A binder for this site on a bacterial DUF302 domain-containing protein had to solve a mixed chemical problem. Aliphatic and aromatic side chains from helices and strands lay among lysines, acidic residues and the polar backbone of a loop, and covering such a surface risks stripping water from polar groups without giving them new partners.

Target sequence: MESNDKYGIKRAVPLAFEEALEKTKEALKAEGFGVLTEIDLKAKFKEKLDEDFGSYVILGACNPQYAFEALGKDMDIGLLLPCNVVVYEENSSTVVAAIDAKKMLSVTGSDELEQFAGDVNEMLRRAIESI

Starting minibinder sequence: GVEELYATFNRIIDDFFDILGEVKNTGNSQDDPFASLKQEARDFADDVVKDPDYTPEEKMLAILLASEAIQVMNPLYAAMQ

Folding the sequences together gives this model.
């Protein structure tokens, strides 16, 4: 099924935040994504702005082969990679959400990238649904 | 090496949050208070790509790290307004 959120594929999972975060990384890896980056917003807002913020992590995820192929077609696609996956607490559950690669890559106007975006979306959907 | 690339990425992310705190406290008088930092991220990737001492894998990582830094900056700034 297509995304049912404004920016991407979103799912509330019945897991504590820390377990959901670890399961998300495992699920992404099982689908061929490397987790290149992890930005802990709670820690950053506390350290840098002295603000209290809920548990929220931004993961930069990239399938190396797909990234290499996309860059080979259009070097400017690097402005849109890696794919972000976020994990955050909301009320009494944990939300995992991944960017919709089709929406992200639609700004390129490239039919060739649309097929790659579809493959990436299916990989992200399977990862999120497996958590 | 890879550690060096991540150190640069982490510094750019730290600088972003420092600037974000300054903009929040003093108000924004410019169209893009992060323009120089975004350019720094692009320059970082360009410098690595041009340098023959980096591996192809390191060059791709630098591109992706620079892009990730830039991708994070605008949405987080918008969310804090």
């Amino acid at each position: 099924m297509e995304s049912n959120d404004k920016y991407g594929i979103k799912r509330a999972v019945p897991l504590a935040f820390e377990e959901a975060l670890e399961k998300t990384k495992e699920a992404l890896k099982a689908e061929g994504f490397g987790v290149l980056t992890e930005i802990d917003l709670k820690a950053k807002f506390k350290e840098k702005l002295d603000e209290d913020f809920g548990s929220y992590v931004i993961l930069g995820a990239c399938n190396p082969q797909y990234a290499f192929e996309a860059l080979g077609k259009d070097m400017d696609i690097g402005l849109l990679l890696p794919c972000n996956v976020v994990v955050y607490e909301e009320n009494s559950s944990t939300v995992v959400a991944a960017i919709d690669a089709k929406k992200m890559l639609s700004v390129t106007g490239s039919d060739e990238l649309e097929q790659f975006a579809g493959d990436v979306n299916e990989m992200l959907r399977r990862a999120i649904e497996s958590i | 090496g890879v550690e060096e690339l991540y150190a640069t990425f982490n510094r750019i992310i730290d600088d972003f949050f420092d600037i974000l705190g300054e903009v929040k406290n003093t108000g924004n008088s410019q169209d893009d208070p992060f323009a120089s930092l975004k350019q720094e991220a692009r320059d970082f990737a360009d410098d690595v790509v041009k340098d023959p001492d980096y591996t192809p894998e390191e060059k791709m990582l630098a591109i992706l790290l620079a892009s990730e830094a830039i991708q994070v900056m605008n949405p987080l700034y918008a969310a804090m307004q």

All structures and binding effects described here came from computational prediction, not from experiments. Each mutant was made from, and compared with, the best binder up to that point, called the template.

## Mutant 1: position 17

Changing F to S at position 17, in the binder's first helix, greatly decreased predicted affinity. The phenylalanine had lain against the target's K44, F45, K48 and L49, where lysine methylenes could extend the hydrophobic surface. Serine was probably too small and polar to cover this patch, and the mutant could not be placed reliably on the target.

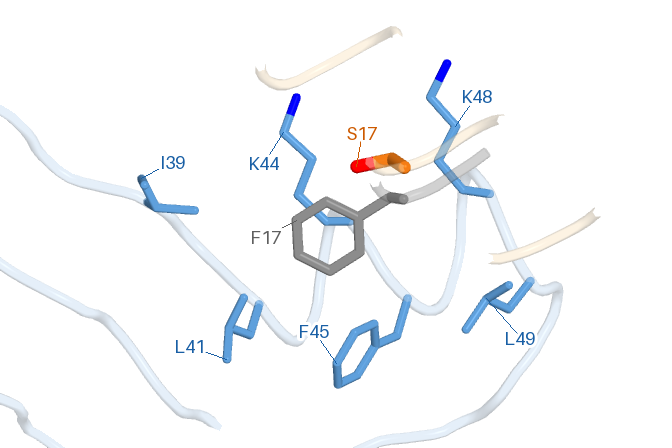
F to S at position 17, with the old side chain gray, the new one orange, and target residues including K44, F45, K48 and L49 blue. Each close-up shows one of several predicted models, with close polar atoms joined by dashes; some don't hold up in repeat predictions, and the text doesn't count them.

## Mutant 2: positions 17 and 64

With F to E at position 17 and L to V at position 64, the binder was predicted to bind far more weakly. Again no trustworthy complex emerged. Glutamate might have suited the target's lysines, but it offered no ring to cover the patch. Binder L64, in the third helix, had touched target L36, C62 and L81, so shortening it may also have contributed.

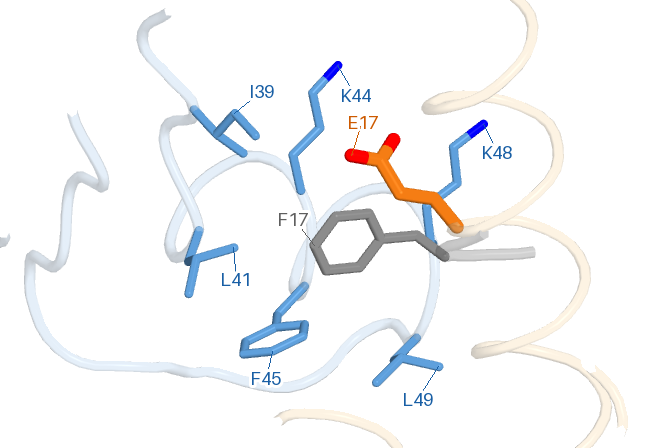
F to E at position 17, beside target K44, F45, K48 and L49.

## Mutant 3: position 36

The substitution S to A at position 36, in the binder's second helix, left predicted affinity essentially unchanged. Neither side chain made lasting contact with the target. Binder M60 lost its contact with target P64 at no evident cost, and the starting design remained the template.

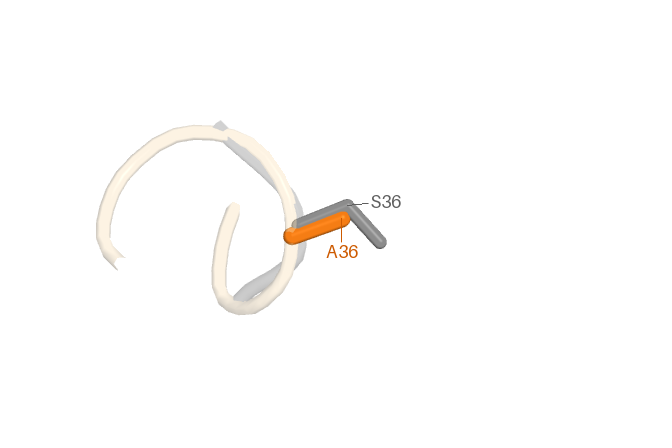
S to A at position 36, with no target residue near enough to draw.

## Mutant 4: position 64

The modelled interface deteriorated with L to Y at position 64. Tyrosine still reached target L36 and C62 but lost L81, while binder M60 came away from target P64 and F68. The larger ring may have kept this stretch of the third helix from seating closely.

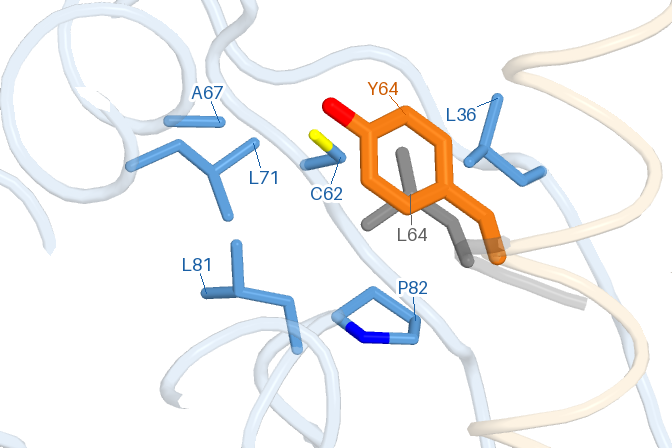
L to Y at position 64, among target L36, C62, L81 and their neighbours.

## Mutant 5: position 13

Substituting I to W at position 13 was expected to reduce affinity. Like isoleucine, tryptophan contacted target I39, so its bulk brought no new partner. One turn along the first helix, binder F17 lost target L49, suggesting that the indole disturbed the neighbouring fit.

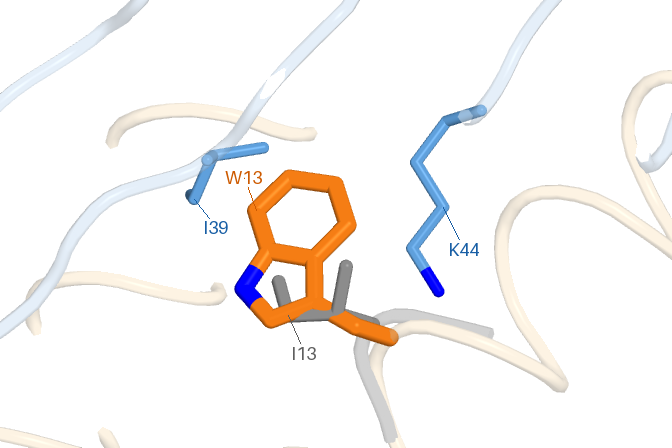
I to W at position 13, near target I39 and K44.

## Mutant 6: positions 6 and 21

Together, Y to E at position 6 and G to A at position 21 increased predicted affinity, and this mutant became the template. Binder Y6 had rested against target L36 and hydrogen-bonded to its backbone, whereas glutamate found no stable partner. Further along the first helix, A21 settled against target L49, which glycine had only grazed, although binder F17 lost that leucine. Alanine plausibly helped by adding a methyl group and steadying the helix, but this pair alone could not assign the credit.

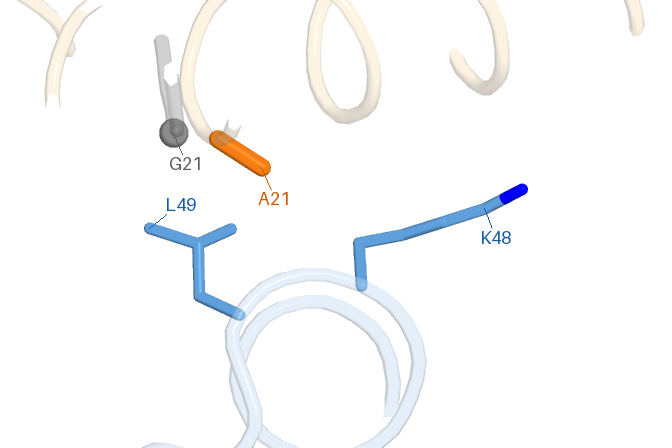
G to A at position 21, next to target K48 and L49.

## Mutant 7: position 33

A binder carrying P to E at position 33 was predicted to bind more tightly and became the new template. Neither residue engaged the target consistently. Elsewhere, binder K24 gained contact with target L49 and E51, while binder M80 lost target F45. Proline lacks the backbone NH used in helical hydrogen bonds, so replacing it may have let the second helix settle differently, with indirect benefit to the interface.

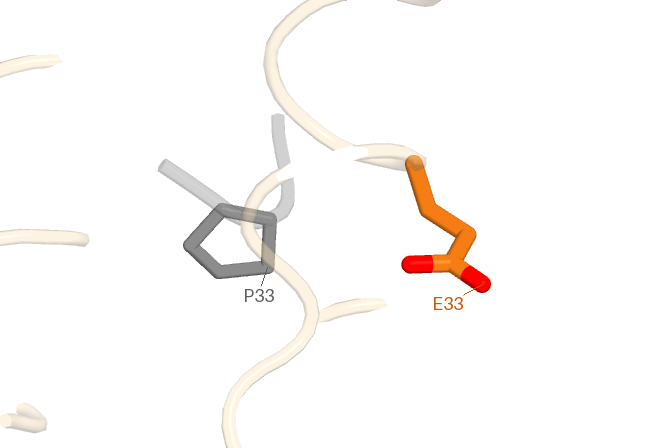
P to E at position 33, with the old binder superimposed on the new pose and no target residue near enough to draw.

## Mutant 8: position 6

The reversion E to Y at position 6 had a roughly neutral predicted effect, so the template kept E6. Tyrosine recovered its contact and backbone hydrogen bond with target L36, while binder L61 lost that residue and binder L64 gained target P82. This indifference pointed to A21 as the likelier source of the gain in mutant 6.

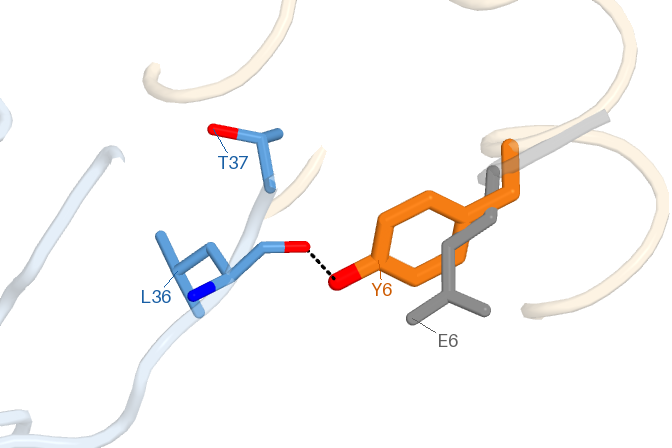
E to Y at position 6, beside target L36 and T37.

## Mutant 9: positions 68 and 80

Predicted affinity decreased sharply with E to L at position 68 and M to L at position 80, both in the third helix. Binder E68 had hydrogen-bonded to target T37; leucine touched target G60 and P82 but could not supply that bond. Binder S67 and Q71 also lost backbone bonds to target L79 and P82, respectively, although Q71 gained a bond to target N84. Residue 80 only brushed target L49 before and after, making position 68 the likelier, though unproven, cause.

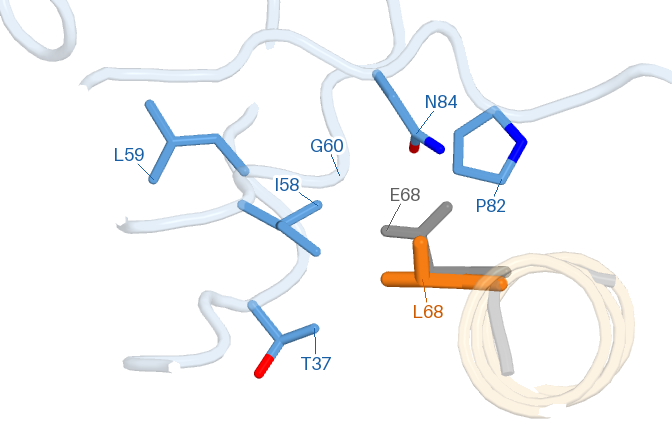
E to L at position 68, with target T37, G60, P82 and N84.

## Mutant 10: positions 20 and 68

Combining L to I at position 20 with E to N at position 68 had a strongly negative predicted effect. Isoleucine kept contact with target L49, and asparagine hydrogen-bonded to target T37 and N84, so the immediate contacts explained little. However, binder Q71 switched its backbone bond from target L81 to L80, and binder D14 lost its packing against target K48 and lay near the like-charged target E47. The shorter asparagine may have reached its partners at the price of a poorer overall fit.

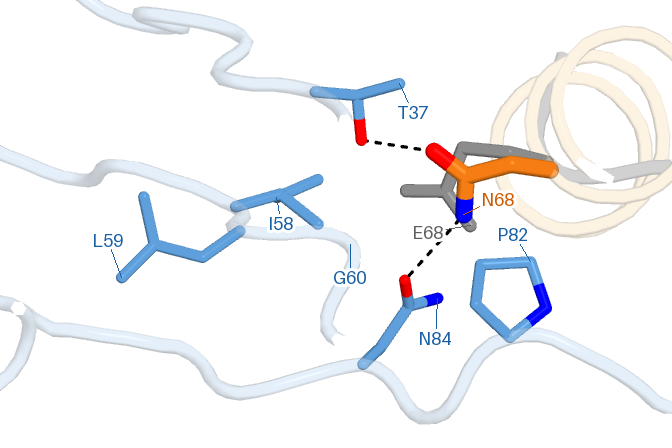
E to N at position 68, with target T37, P82 and N84.

## Mutant 11: positions 17 and 60

The pair F to Y at position 17 and M to Y at position 60 was expected to reduce affinity greatly. Y17 retained target K44, F45 and K48, but nearby binder A21 lost target L49. In the third helix, M60 had spanned target P64, A67, F68 and L71, whereas tyrosine kept only F68 and L71. A rigid ring probably followed that surface less well than methionine, though the added hydroxyl at position 17 could also have been costly.

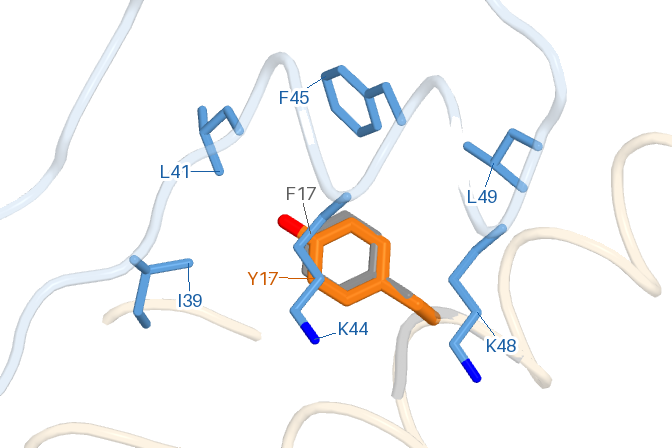
F to Y at position 17, against target K44, F45, K48 and L49.

## Mutant 12: position 72

With V to A at position 72, the modelled interface deteriorated severely. Valine had reached from the third helix to target I39 and I58, while alanine scarcely met I39. The hydrogen bond from binder E68 to target T37 also disappeared, suggesting that valine both filled a hydrophobic space and supported the adjacent polar contact.

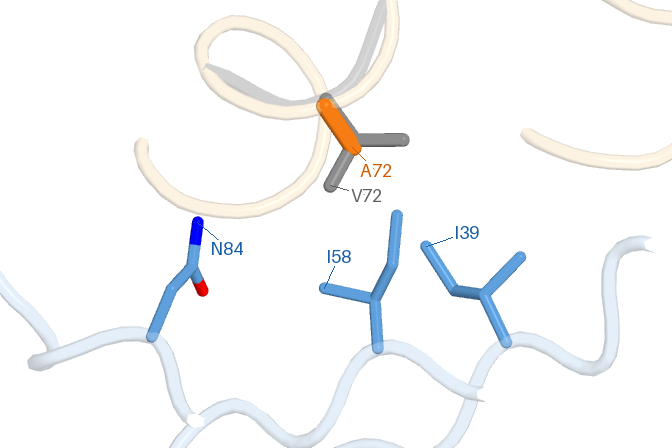
V to A at position 72, near target I39, I58 and N84.

## Mutant 13: position 65

Changing L to G at position 65 caused a large decrease in predicted affinity, leaving no dependable bound arrangement. Leucine had only skimmed target L36 and T37, so lost contacts hardly accounted for this. More likely, glycine destabilized the third helix or removed support within the binder's own fold.

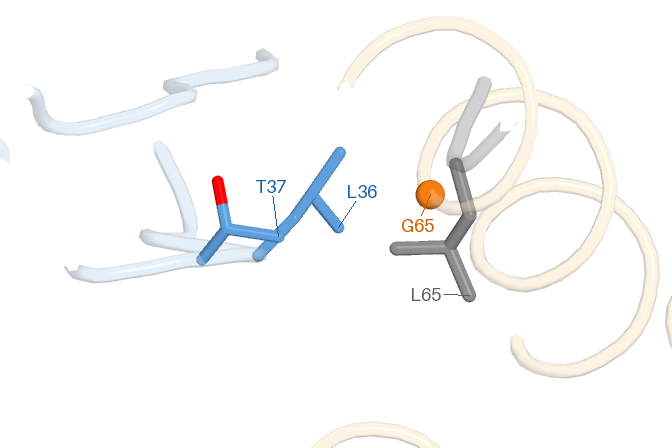
L to G at position 65, near target L36 and T37.

## Mutant 14: positions 20 and 64

The mutant with L to I at position 20 and L to V at position 64 was predicted to bind more weakly. I20 still met target L49, while V64 kept target L36 and L81 but exchanged C62 for P82. Binder E68 gained a hydrogen bond to target N84, and binder D14 again approached target E47. Both new residues were beta-branched, a shape that helices accept less readily than leucine, and either could have contributed.

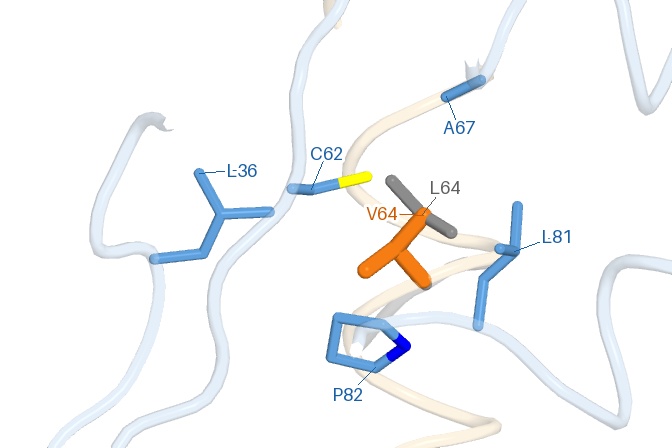
L to V at position 64, among target L36, C62, L81 and P82.

## Mutant 15: positions 13 and 24

For I to Q at position 13 with K to Y at position 24, the predicted effect was negative. Glutamine made only glancing contact with target I39. Tyrosine hydrogen-bonded to target E51 but gave up lysine's salt bridge there and its bond to the backbone of target L49. Binder L20 and A21 also lost that leucine. Poorer hydrophobic coverage and the missing positive charge were both plausible causes, despite a new salt bridge from binder D14 to target K48.

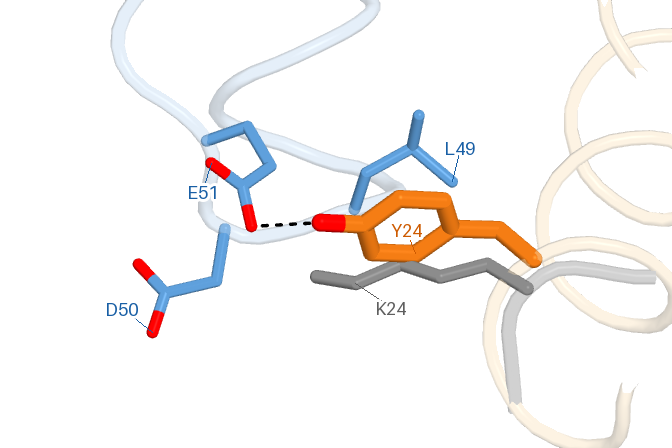
K to Y at position 24, beside target L49, D50 and E51.

## Mutant 16: position 25

Substituting N to D at position 25 made little difference to predicted affinity and was not carried forward. Neither residue, late in the first helix, held a contact with the target, which probably explained why the added charge was tolerated.

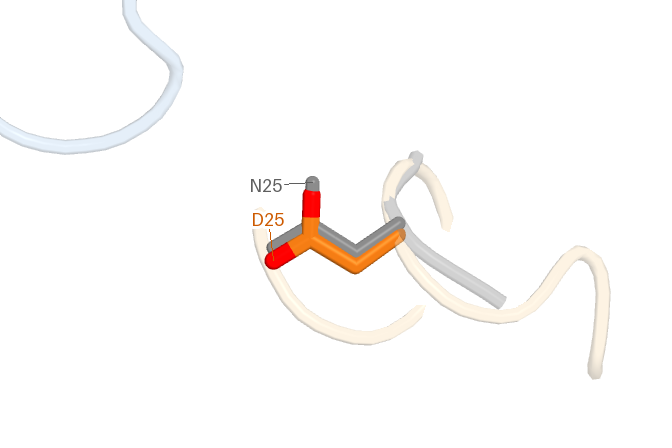
N to D at position 25, with no target residue near enough to draw.

## Mutant 17: positions 9 and 74

Predicted affinity decreased with F to Y at position 9 and N to T at position 74. Binder F9, in the first helix, had covered target T37 and I39, but tyrosine retained only T37. Position 74, in the third helix, stayed clear of the target in both forms. The hydroxyl may have shifted the ring off the isoleucine, although an effect of threonine on the fold could not be excluded.

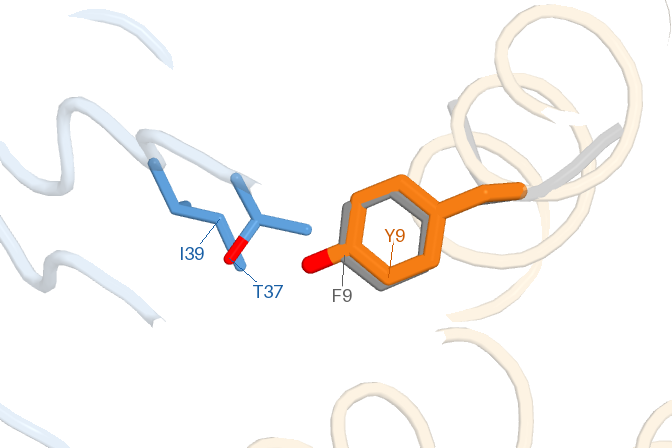
F to Y at position 9, over target T37 and I39.

## Mutant 18: position 28

With N to R at position 28, the binder was predicted to bind about as tightly as before, and the template was retained. Neither side chain at this loop position found a persistent partner on the target.

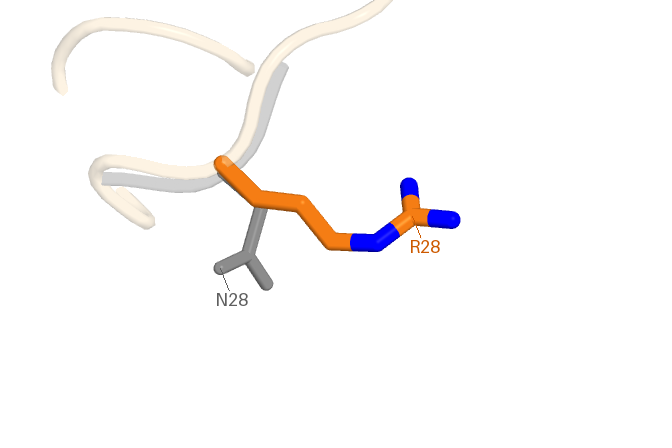
N to R at position 28, with no target residue near enough to draw.

## The final design and the target's preferences

The best design was mutant 7, which carried Y to E at position 6, G to A at position 21 and P to E at position 33. It was predicted to bind far more tightly than the starting design, with a confidently modelled interface.

Final sequence: GVEELEATFNRIIDDFFDILAEVKNTGNSQDDEFASLKQEARDFADDVVKDPDYTPEEKMLAILLASEAIQVMNPLYAAMQ

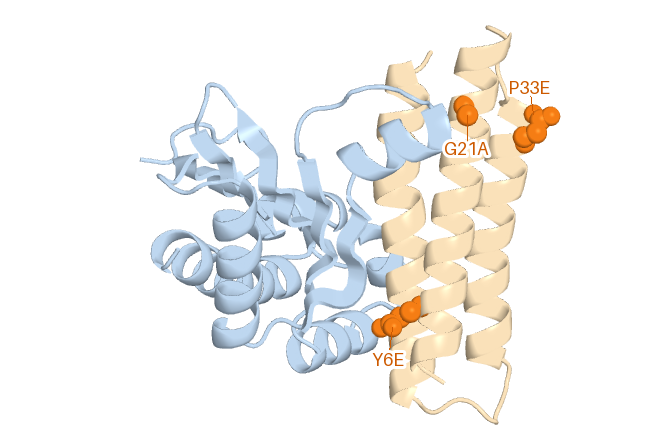
The final complex, with the target pale blue, the binder pale orange and the side chains that differ from the start as orange spheres.

On the binder's first helix, the predictions favored a closely fitted hydrophobic stripe: F9 and I13 over target I39, an aromatic F17 against target K44, F45 and K48, and L20 and a small A21 against target L49. Complementary charges bordered it, with binder D14, D18 and K24 pairing with target K44, K48 and E51, respectively, although none was tested alone.

On the third helix, they favored a flexible M60 against the target helix bearing F68, leucine at position 64 against target L36, C62 and L81, and valine at position 72 against target I39 and I58. Among these, binder E68 hydrogen-bonded to target T37, while binder S67 and Q71 bonded to the backbone of the target segment from G78 to P82.

Designs fared worse in the predictions when they shrank F17 or V72, put large rings at position 13 or 64, or placed glycine at position 65. Paired substitutions that replaced E68 or introduced tyrosine at position 9, 17, 24 or 60 also lost ground. The favored changes left the central side chains intact and included replacing a glycine and a proline with residues better suited to a helix.